# Mutating a nanobody against phosphopantetheine adenylyltransferase

The target was bacterial phosphopantetheine adenylyltransferase.

Target sequence: MSVVNRRIAVYPGTFDPITNGHIDLVSRAAPLFESIVVGVAQSPSKGPSLPLQQRVALAREALCQHENVQVIGFDTLLAHFVRHVGAGVLLRGLRAVSDFEYEFQMASMNRHLIPEVETLFLTPAEQHSFISSSLVREIARLGGDVSGFAPAAVVAALRQNL

Starting nanobody, numbered sequentially along the chain: EVQLLESGGGEVQPGGSLRLSCAASGFTLSTYPMHWYRQAPGKQREWVSTIAQSGYTLYAESVKGRFTISRDNAKNTLYLQMSSLRAEDTAVYYCAREKGYDSDDKVWGQGTLVTVKP

Backbone model:
């Protein structure tokens, strides 16, 4: 039987790029756990616009104010990464009840793959609830100003990749 | 099951107006940020407008001042009022929502064609 630490949480995602919505969720989660590992997935099937190492660096910069938050890139299955970390909790965001159907399917699959780990959901602050990586990328691709939705380093990185 | 069904597309002269509708089923539309996208022939699908759960609205610079996103919660329907239409606005228009908070995947409608004749 695996021994996990339920005071350690993993917050996984592609983070292409990290947004103010992700940062808000981590800020609200940080006081609840001994530590949080933000897991940046390689995600080759999604075709990320930014390379993994850049996504990790941007996330580290955006989250460096939190003493108990680490950012780690991974290219394995999520289940293997969570076991490697020894975390007892997976964190996910939830904007509305209808997100629950999608997130319930994901949580059910993860319970099968890593039964020792619990999935917890947090709701975002209302002002951040509509921000997504895809929205930020799409606005930036059209030359729009995303400085209200993402940190300055992210905005600069998106401009260089236009 | 979650479904989005666009309607209201058609042919219009430059400077004309159209209103697109997106009927939502399987979820309460006002509890999600809702989006309009468009895809012109030979181009990538591009973001047009968003309405947040709060009612806050965002527009692509190319449509700002000409397009208005809105919703009718009683009808569970999203709208895009388009005015001062230009040839560059010719595209298939899609409504969309994200599948989950941390997901880049979307639920899409089938699209509705808008053609602005030269």
């Amino acid at each position: 039987m695996s021994v996990v630490n339920r005071r350690i949480a993993v917050y996984p995602g592609t983070f292409d790029p990290i947004t103010n919505g992700h940062i808000d969720l981590v800020s609200r989660a940080a006081p609840l756990f001994e530590s949080i590992v933000v897991g940046v997935a390689q995600s080759p099937s999604k075709g990320p616009s930014l390379p993994l190492q850049q996504r990790v660096a941007l996330a580290r910069e955006a989250l460096c104010q939190h003493e108990n938050v680490q950012v780690i890139g991974f290219d394995t299955l999520l289940a293997h990464f969570v076991r490697h970390v020894g975390a007892g909790v997976l964190l996910r965001g939830l904007r509305a009840v209808s997100d629950f159907e999608y997130e319930f399917q994901m949580a059910s699959m993860n319970r099968h793959l890593i039964p020792e780990v619990e999935t917890l959901f947090l709701t975002p602050a209302e002002q951040h609830s509509f921000i997504s990586s895809s929205l930020v990328r799409e606005i930036a691709r059209l030359g729009g100003d995303v400085s209200g939705f993402a940190p300055a380093a992210v905005v600069a990185a998106l401009r260089q990749n236009l | 099951e979650v479904q989005l069904l666009e309607s209201g597309g058609g042919e219009v002269q430059p400077g004309g107006s159209l209103r697109l509708s997106c009927a939502a089923s399987g979820f309460t539309l006002s509890t999600y940020p809702m989006h309009w996208y468009r895809q012109a022939p030979g181009k990538q699908r591009e973001w047009v407008s968003t309405i947040a759960q709060s009612g806050y609205t965002l527009y692509a610079e190319s449509v700002k001042g000409r397009f208005t996103i809105s919703r009718d919660n009683a009808k569970n329907t999203l709208y895009l009022q388009m005015s001062s239409l230009r040839a560059e606005d010719t595209a298939v228009y899609y409504c969309a929502r994200e599948k989950g908070y941390d997901s880049d995947d979307k639920v899409w409608g089938q699209g509705t064609l808008v053609t602005v004749k030269p």

All structures and outcomes here were computed rather than measured, and experiments might show otherwise.

## Trial 1: Y to L at position 32

Mutating Y to L at position 32, in CDR1, gave a far better predicted binder, which became the baseline. Y32 had rested against target A96, S98 and D99, hydrogen bonding to the last two. L32 lay against target R95 instead. CDR3 also adjusted, losing three hydrogen bonds while binder R97 gained one to the backbone of target S98, and binder D102 gained contacts with target H22 and S133. The smaller side chain may have allowed the loops to settle more favorably.

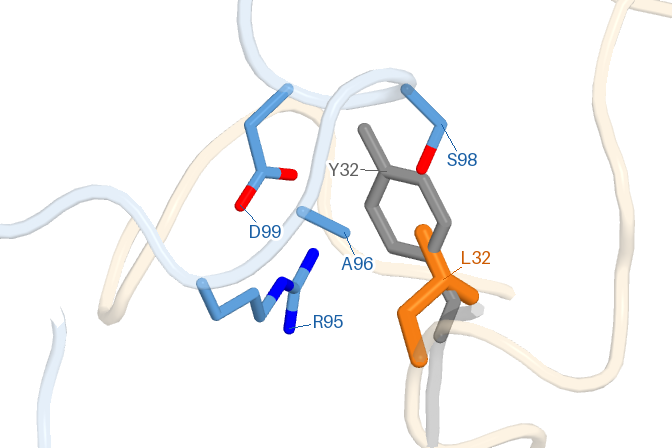
Y to L at position 32, with the old side chain in gray, the new one in orange and target R95, A96, S98 and D99 in blue. These views use one predicted model apiece and draw its polar contacts as dashes; the discussion ignores those that don't recur across predictions.

## Trial 2: R to N at position 97

The CDR3 mutation R to N at position 97 was predicted to be neutral and was not kept. R97 had bonded to the backbone of target S98 but also sat near the like charge of target R95. N97 made no lasting contact, and nearby binder residues traded hydrogen bonds. The lost bonds were perhaps offset by the new ones and by reduced repulsion.

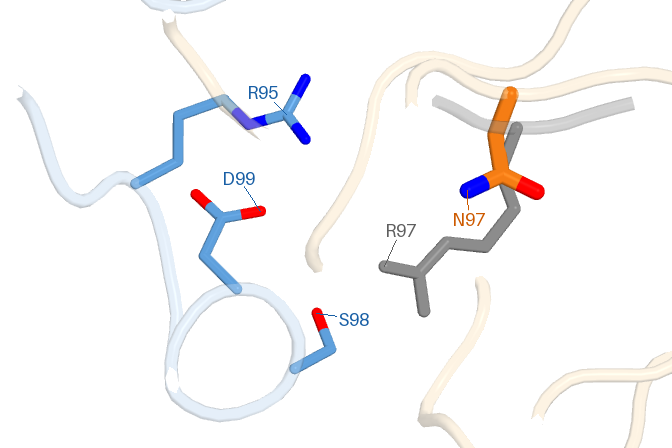
R to N at position 97, with target R95, S98 and D99.

## Trial 3: G to R at position 100

With G to R at position 100, in CDR3, the design ranked better, and R100 joined L32 in the baseline. Glycine had only grazed the target. Arginine lay against target Y102 and formed a salt bridge with target E103. Filling this space apparently outweighed both the nearby positive charges of target K46 and R92 and the loss of the bond from binder R97 to target S98.

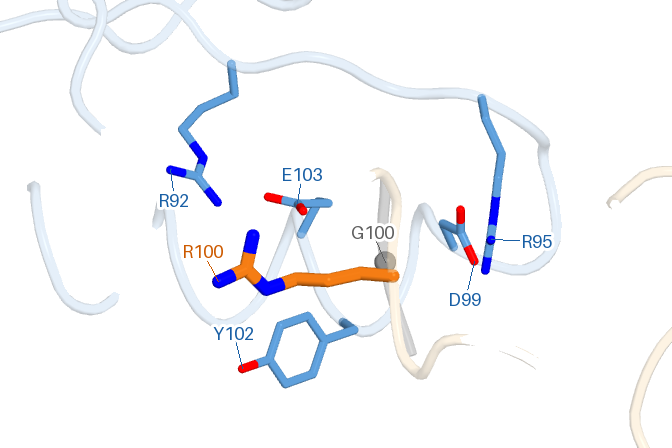
G to R at position 100, with target R92, R95, D99, Y102 and E103.

## Trial 4: S to N at position 103

Predicted binding was weaker after S to N at position 103, in CDR3, so serine stayed. S103 had brushed target S134, and N103 brushed target K46. Binder D104 gained contacts with target S134, but binder D102 lost those with target S132 and S133. The cost may therefore have come from disturbing a neighbor.

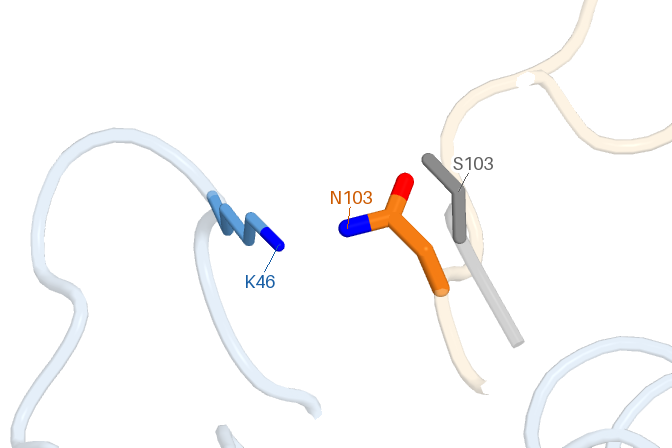
S to N at position 103, with target K46.

## Trial 5: E to I at position 98

Changing E to I at position 98, in CDR3, was predicted to be strongly deleterious, and the baseline stood. E98 had held target R95 through a salt bridge and a backbone hydrogen bond. The mutant could not be placed reliably on the target. Isoleucine cannot pair with a positive charge, which suggested that the salt bridge was an important anchor.

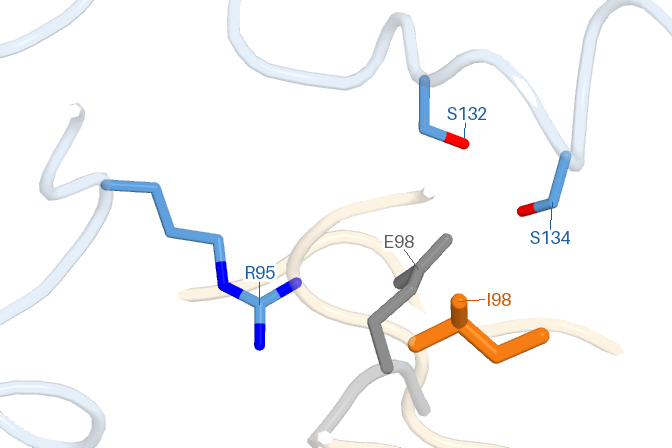
E to I at position 98, overlaid on the baseline pose, with target R95, S132 and S134.

## Trial 6: S to K at position 103

The design carrying S to K at position 103 ranked far worse and was discarded. Although serine had made only marginal contact with target S134, the mutant had no dependable binding orientation. A long, positive side chain might have crowded the loop or been repelled by target K46, but there were no reliable contacts to confirm either idea.

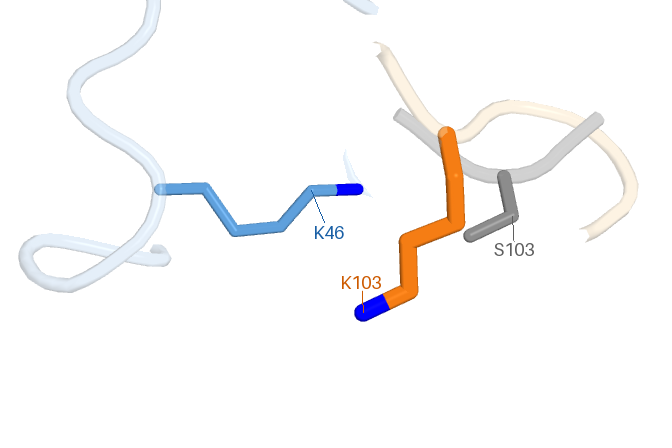
S to K at position 103, with target K46.

## Trial 7: L to Y at position 32

Reverting L to Y at position 32 produced a poorer predicted binder, so leucine remained. Tyrosine kept contact with target R95 and recovered its hydrogen bonds to target S98 and D99. However, binder R97 lost the salt bridge it now made with target D99, and a backbone hydrogen bond to target R95 passed from binder E98 to R100. Tyrosine may have competed with CDR3 for this patch. As in trial 1, the residue with more contacts of its own ranked worse.

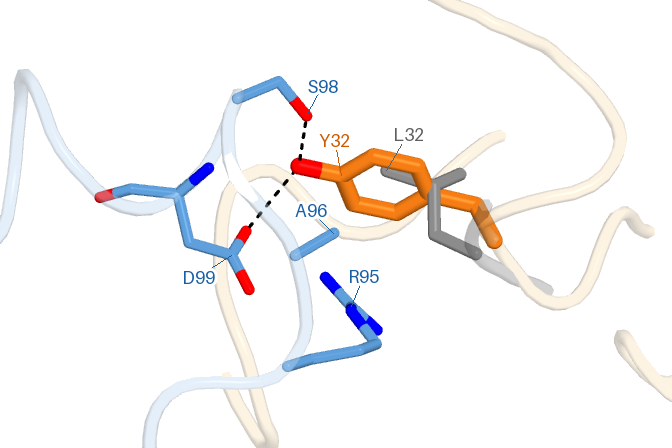
L to Y at position 32, with target R95, A96, S98 and D99.

## Trial 8: Y to G at position 101

Predicted binding became far weaker with Y to G at position 101, in CDR3, and the mutation was dropped. The tyrosine had fitted against target G93, R95 and P124, and without it no convincing complex emerged. Glycine removes the aromatic surface and makes a loop more flexible, and either effect could have contributed.

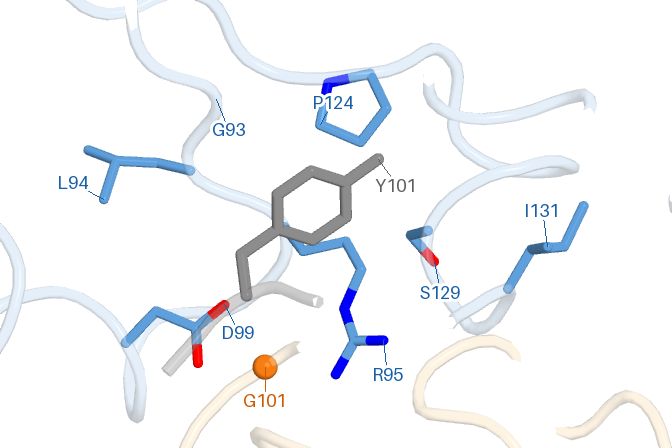
Y to G at position 101, with target residues including G93, R95 and P124.

## Trial 9: K to L at position 99

Mutating K to L at position 99, in CDR3, left the ranking essentially unchanged, and the baseline kept lysine. Both side chains only skimmed target R95 and D99. That a charged and a hydrophobic residue served about equally suggested that this side chain contributed little to the interface.

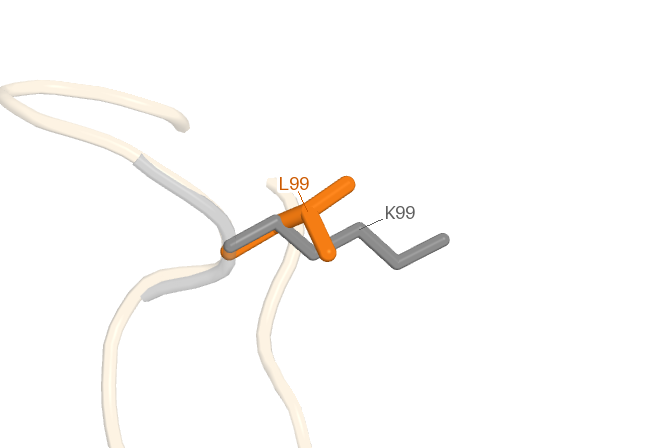
K to L at position 99, with no target residue near enough to be drawn.

## Trial 10: R to F at position 100

The mutation R to F at position 100 gave a comparable predicted binder, so arginine was retained. Phenylalanine gave up the salt bridge to target E103, but it kept contact with target Y102, added target D99 and brought no charge near target K46 and R92. Together with trial 3, this suggested that reaching Y102 with a large side chain mattered more than carrying a charge.

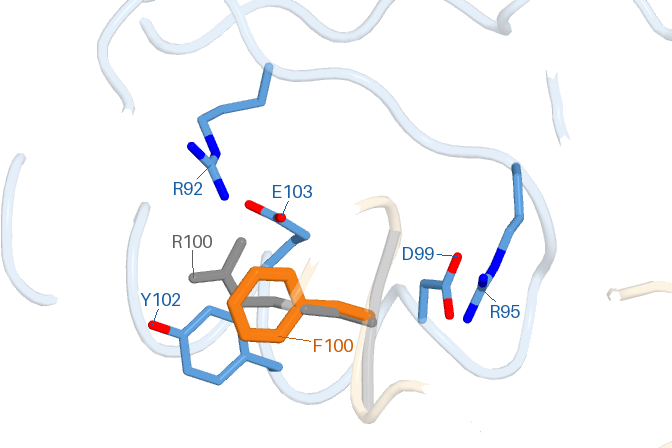
R to F at position 100, with target R92, R95, D99, Y102 and E103.

## Trial 11: D to W at position 104

A far poorer predicted binder resulted from D to W at position 104, in CDR3, and it was set aside. D104 had formed a salt bridge with target R137, whereas the mutant's placement was uncertain. Loss of the charge pair and the bulk of the indole ring were both plausible causes, and this trial could not separate them.

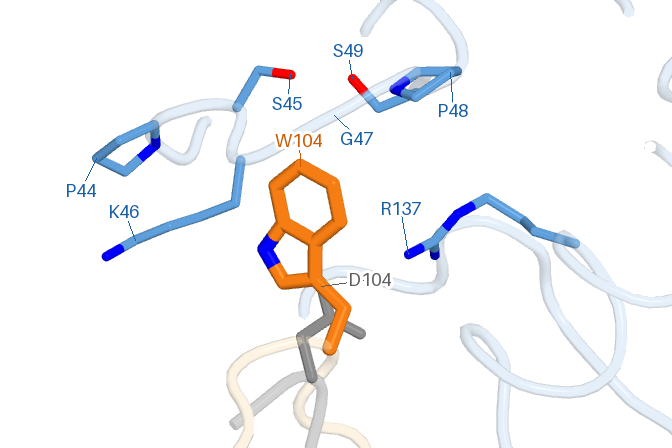
D to W at position 104, with target P44 through S49 and R137.

## Trial 12: L to V at position 58

In CDR2, L to V at position 58 was predicted to be deleterious and was not adopted. Valine still met target F130 and F149, but the nanobody shifted. Binder T31, H35 and Y37 gained contacts, while binder L32, E46 and W47 parted from target R95, L142 and L135, respectively. Keeping the shorter side chain against the two rings may have compromised the fit elsewhere.

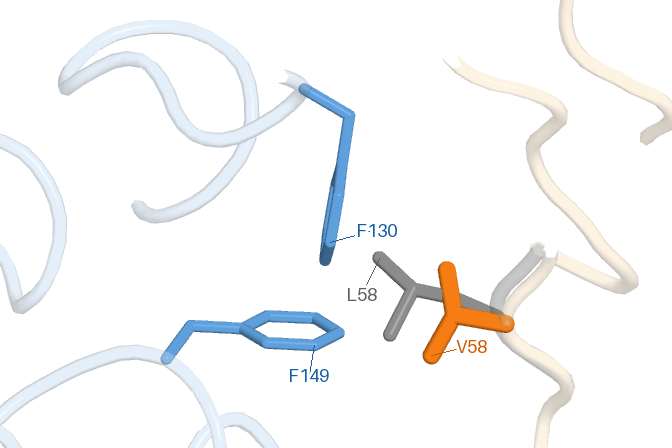
L to V at position 58, with the baseline overlaid on the new pose beside target F130 and F149.

## Trial 13: Q to L at position 53

After Q to L at position 53, in CDR2, the design ranked far worse, and glutamine stayed. Q53 had hydrogen bonded to target S129. Leucine, whose side chain cannot do so, lay against the charged target E126. Binder D102 also lost contacts with target S132 and S133, as did binder E46 with target L142. The polar bond probably helped to align the wider interface.

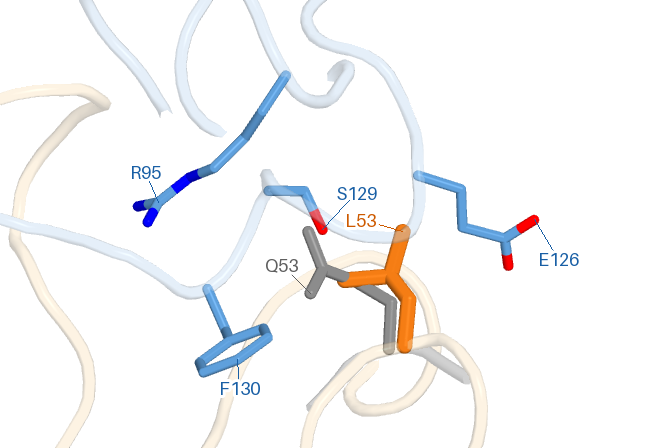
Q to L at position 53, with target R95, E126, S129 and F130.

## Trial 14: S to H at position 103

Changing S to H at position 103 weakened predicted binding, leaving the baseline as it was. A glancing contact with target S134 gave way to one with target K46. Binder T50 gained contact with target L135, and binder E46 lost it with target L142. These small changes did not clearly explain the result, although all three replacements for S103 were larger and ranked worse, consistent with a preference for a small residue.

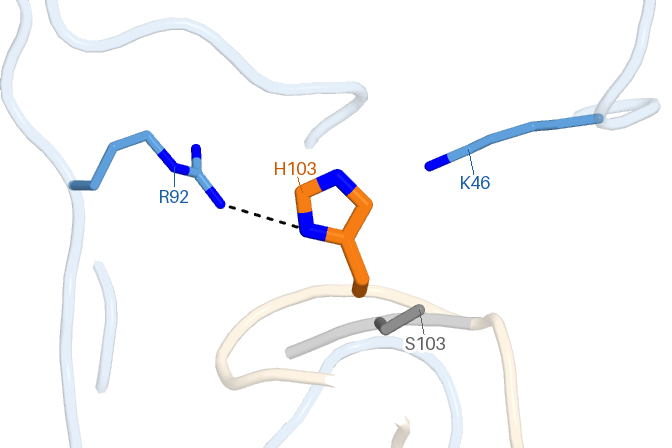
S to H at position 103, with target K46 and R92.

## Trial 15: H to G at position 35

The CDR1 mutation H to G at position 35 was predicted to be highly deleterious and was rejected. H35 had scarcely reached target L135, yet the mutant lacked a well-defined binding mode. Direct contact did not account for so large an effect. The histidine may instead have supported the nanobody's own binding surface.

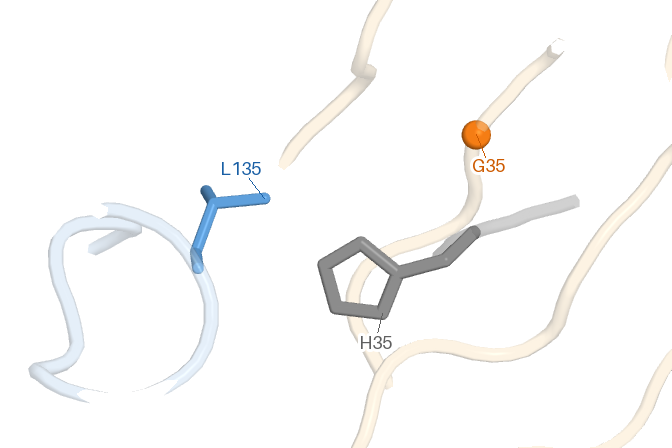
H to G at position 35, with target L135.

## What the predictions favored

The best design arose in trial 3, combining Y to L at position 32 with G to R at position 100. It ranked far better than the starting nanobody, and its interface was predicted with confidence.

Final sequence: EVQLLESGGGEVQPGGSLRLSCAASGFTLSTLPMHWYRQAPGKQREWVSTIAQSGYTLYAESVKGRFTISRDNAKNTLYLQMSSLRAEDTAVYYCAREKRYDSDDKVWGQGTLVTVKP

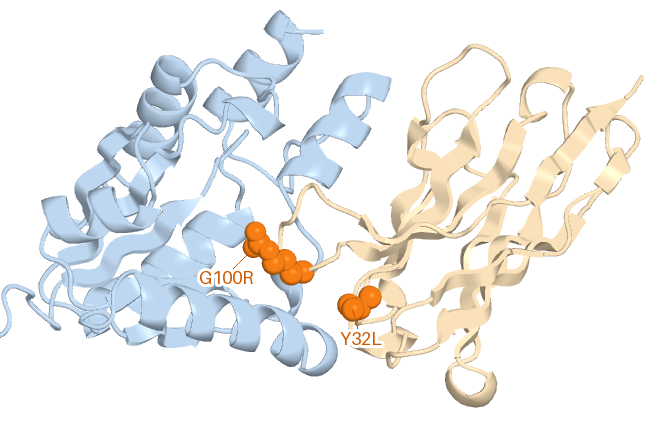
The final complex, with the target in pale blue, the nanobody in pale orange and its mutated side chains, L32 and R100, as orange spheres.

Around target R95, the predictions favored a binder with leucine rather than tyrosine at position 32, an acidic residue at 98 and an aromatic ring at 101. A large side chain at 100, either arginine or phenylalanine, suited target Y102. Binder D104 paired with target R137, and the polar binder Q53 with target S129. Binder D102 and K106 added hydrogen bonds but were never varied.

The hydrophobic part of the interface favored leucine over valine at binder position 58, against target F130 and F149. Binder P33, A52 and Y56 also covered target F130, and framework W47 covered target L135, I139 and L142, although these positions went untested.

Binder positions 97 and 99 each tolerated the one replacement tried. The changes to avoid, according to the predictions, were enlarging S103, putting hydrophobic residues in place of Q53, E98 or D104, and reducing H35 or Y101 to glycine.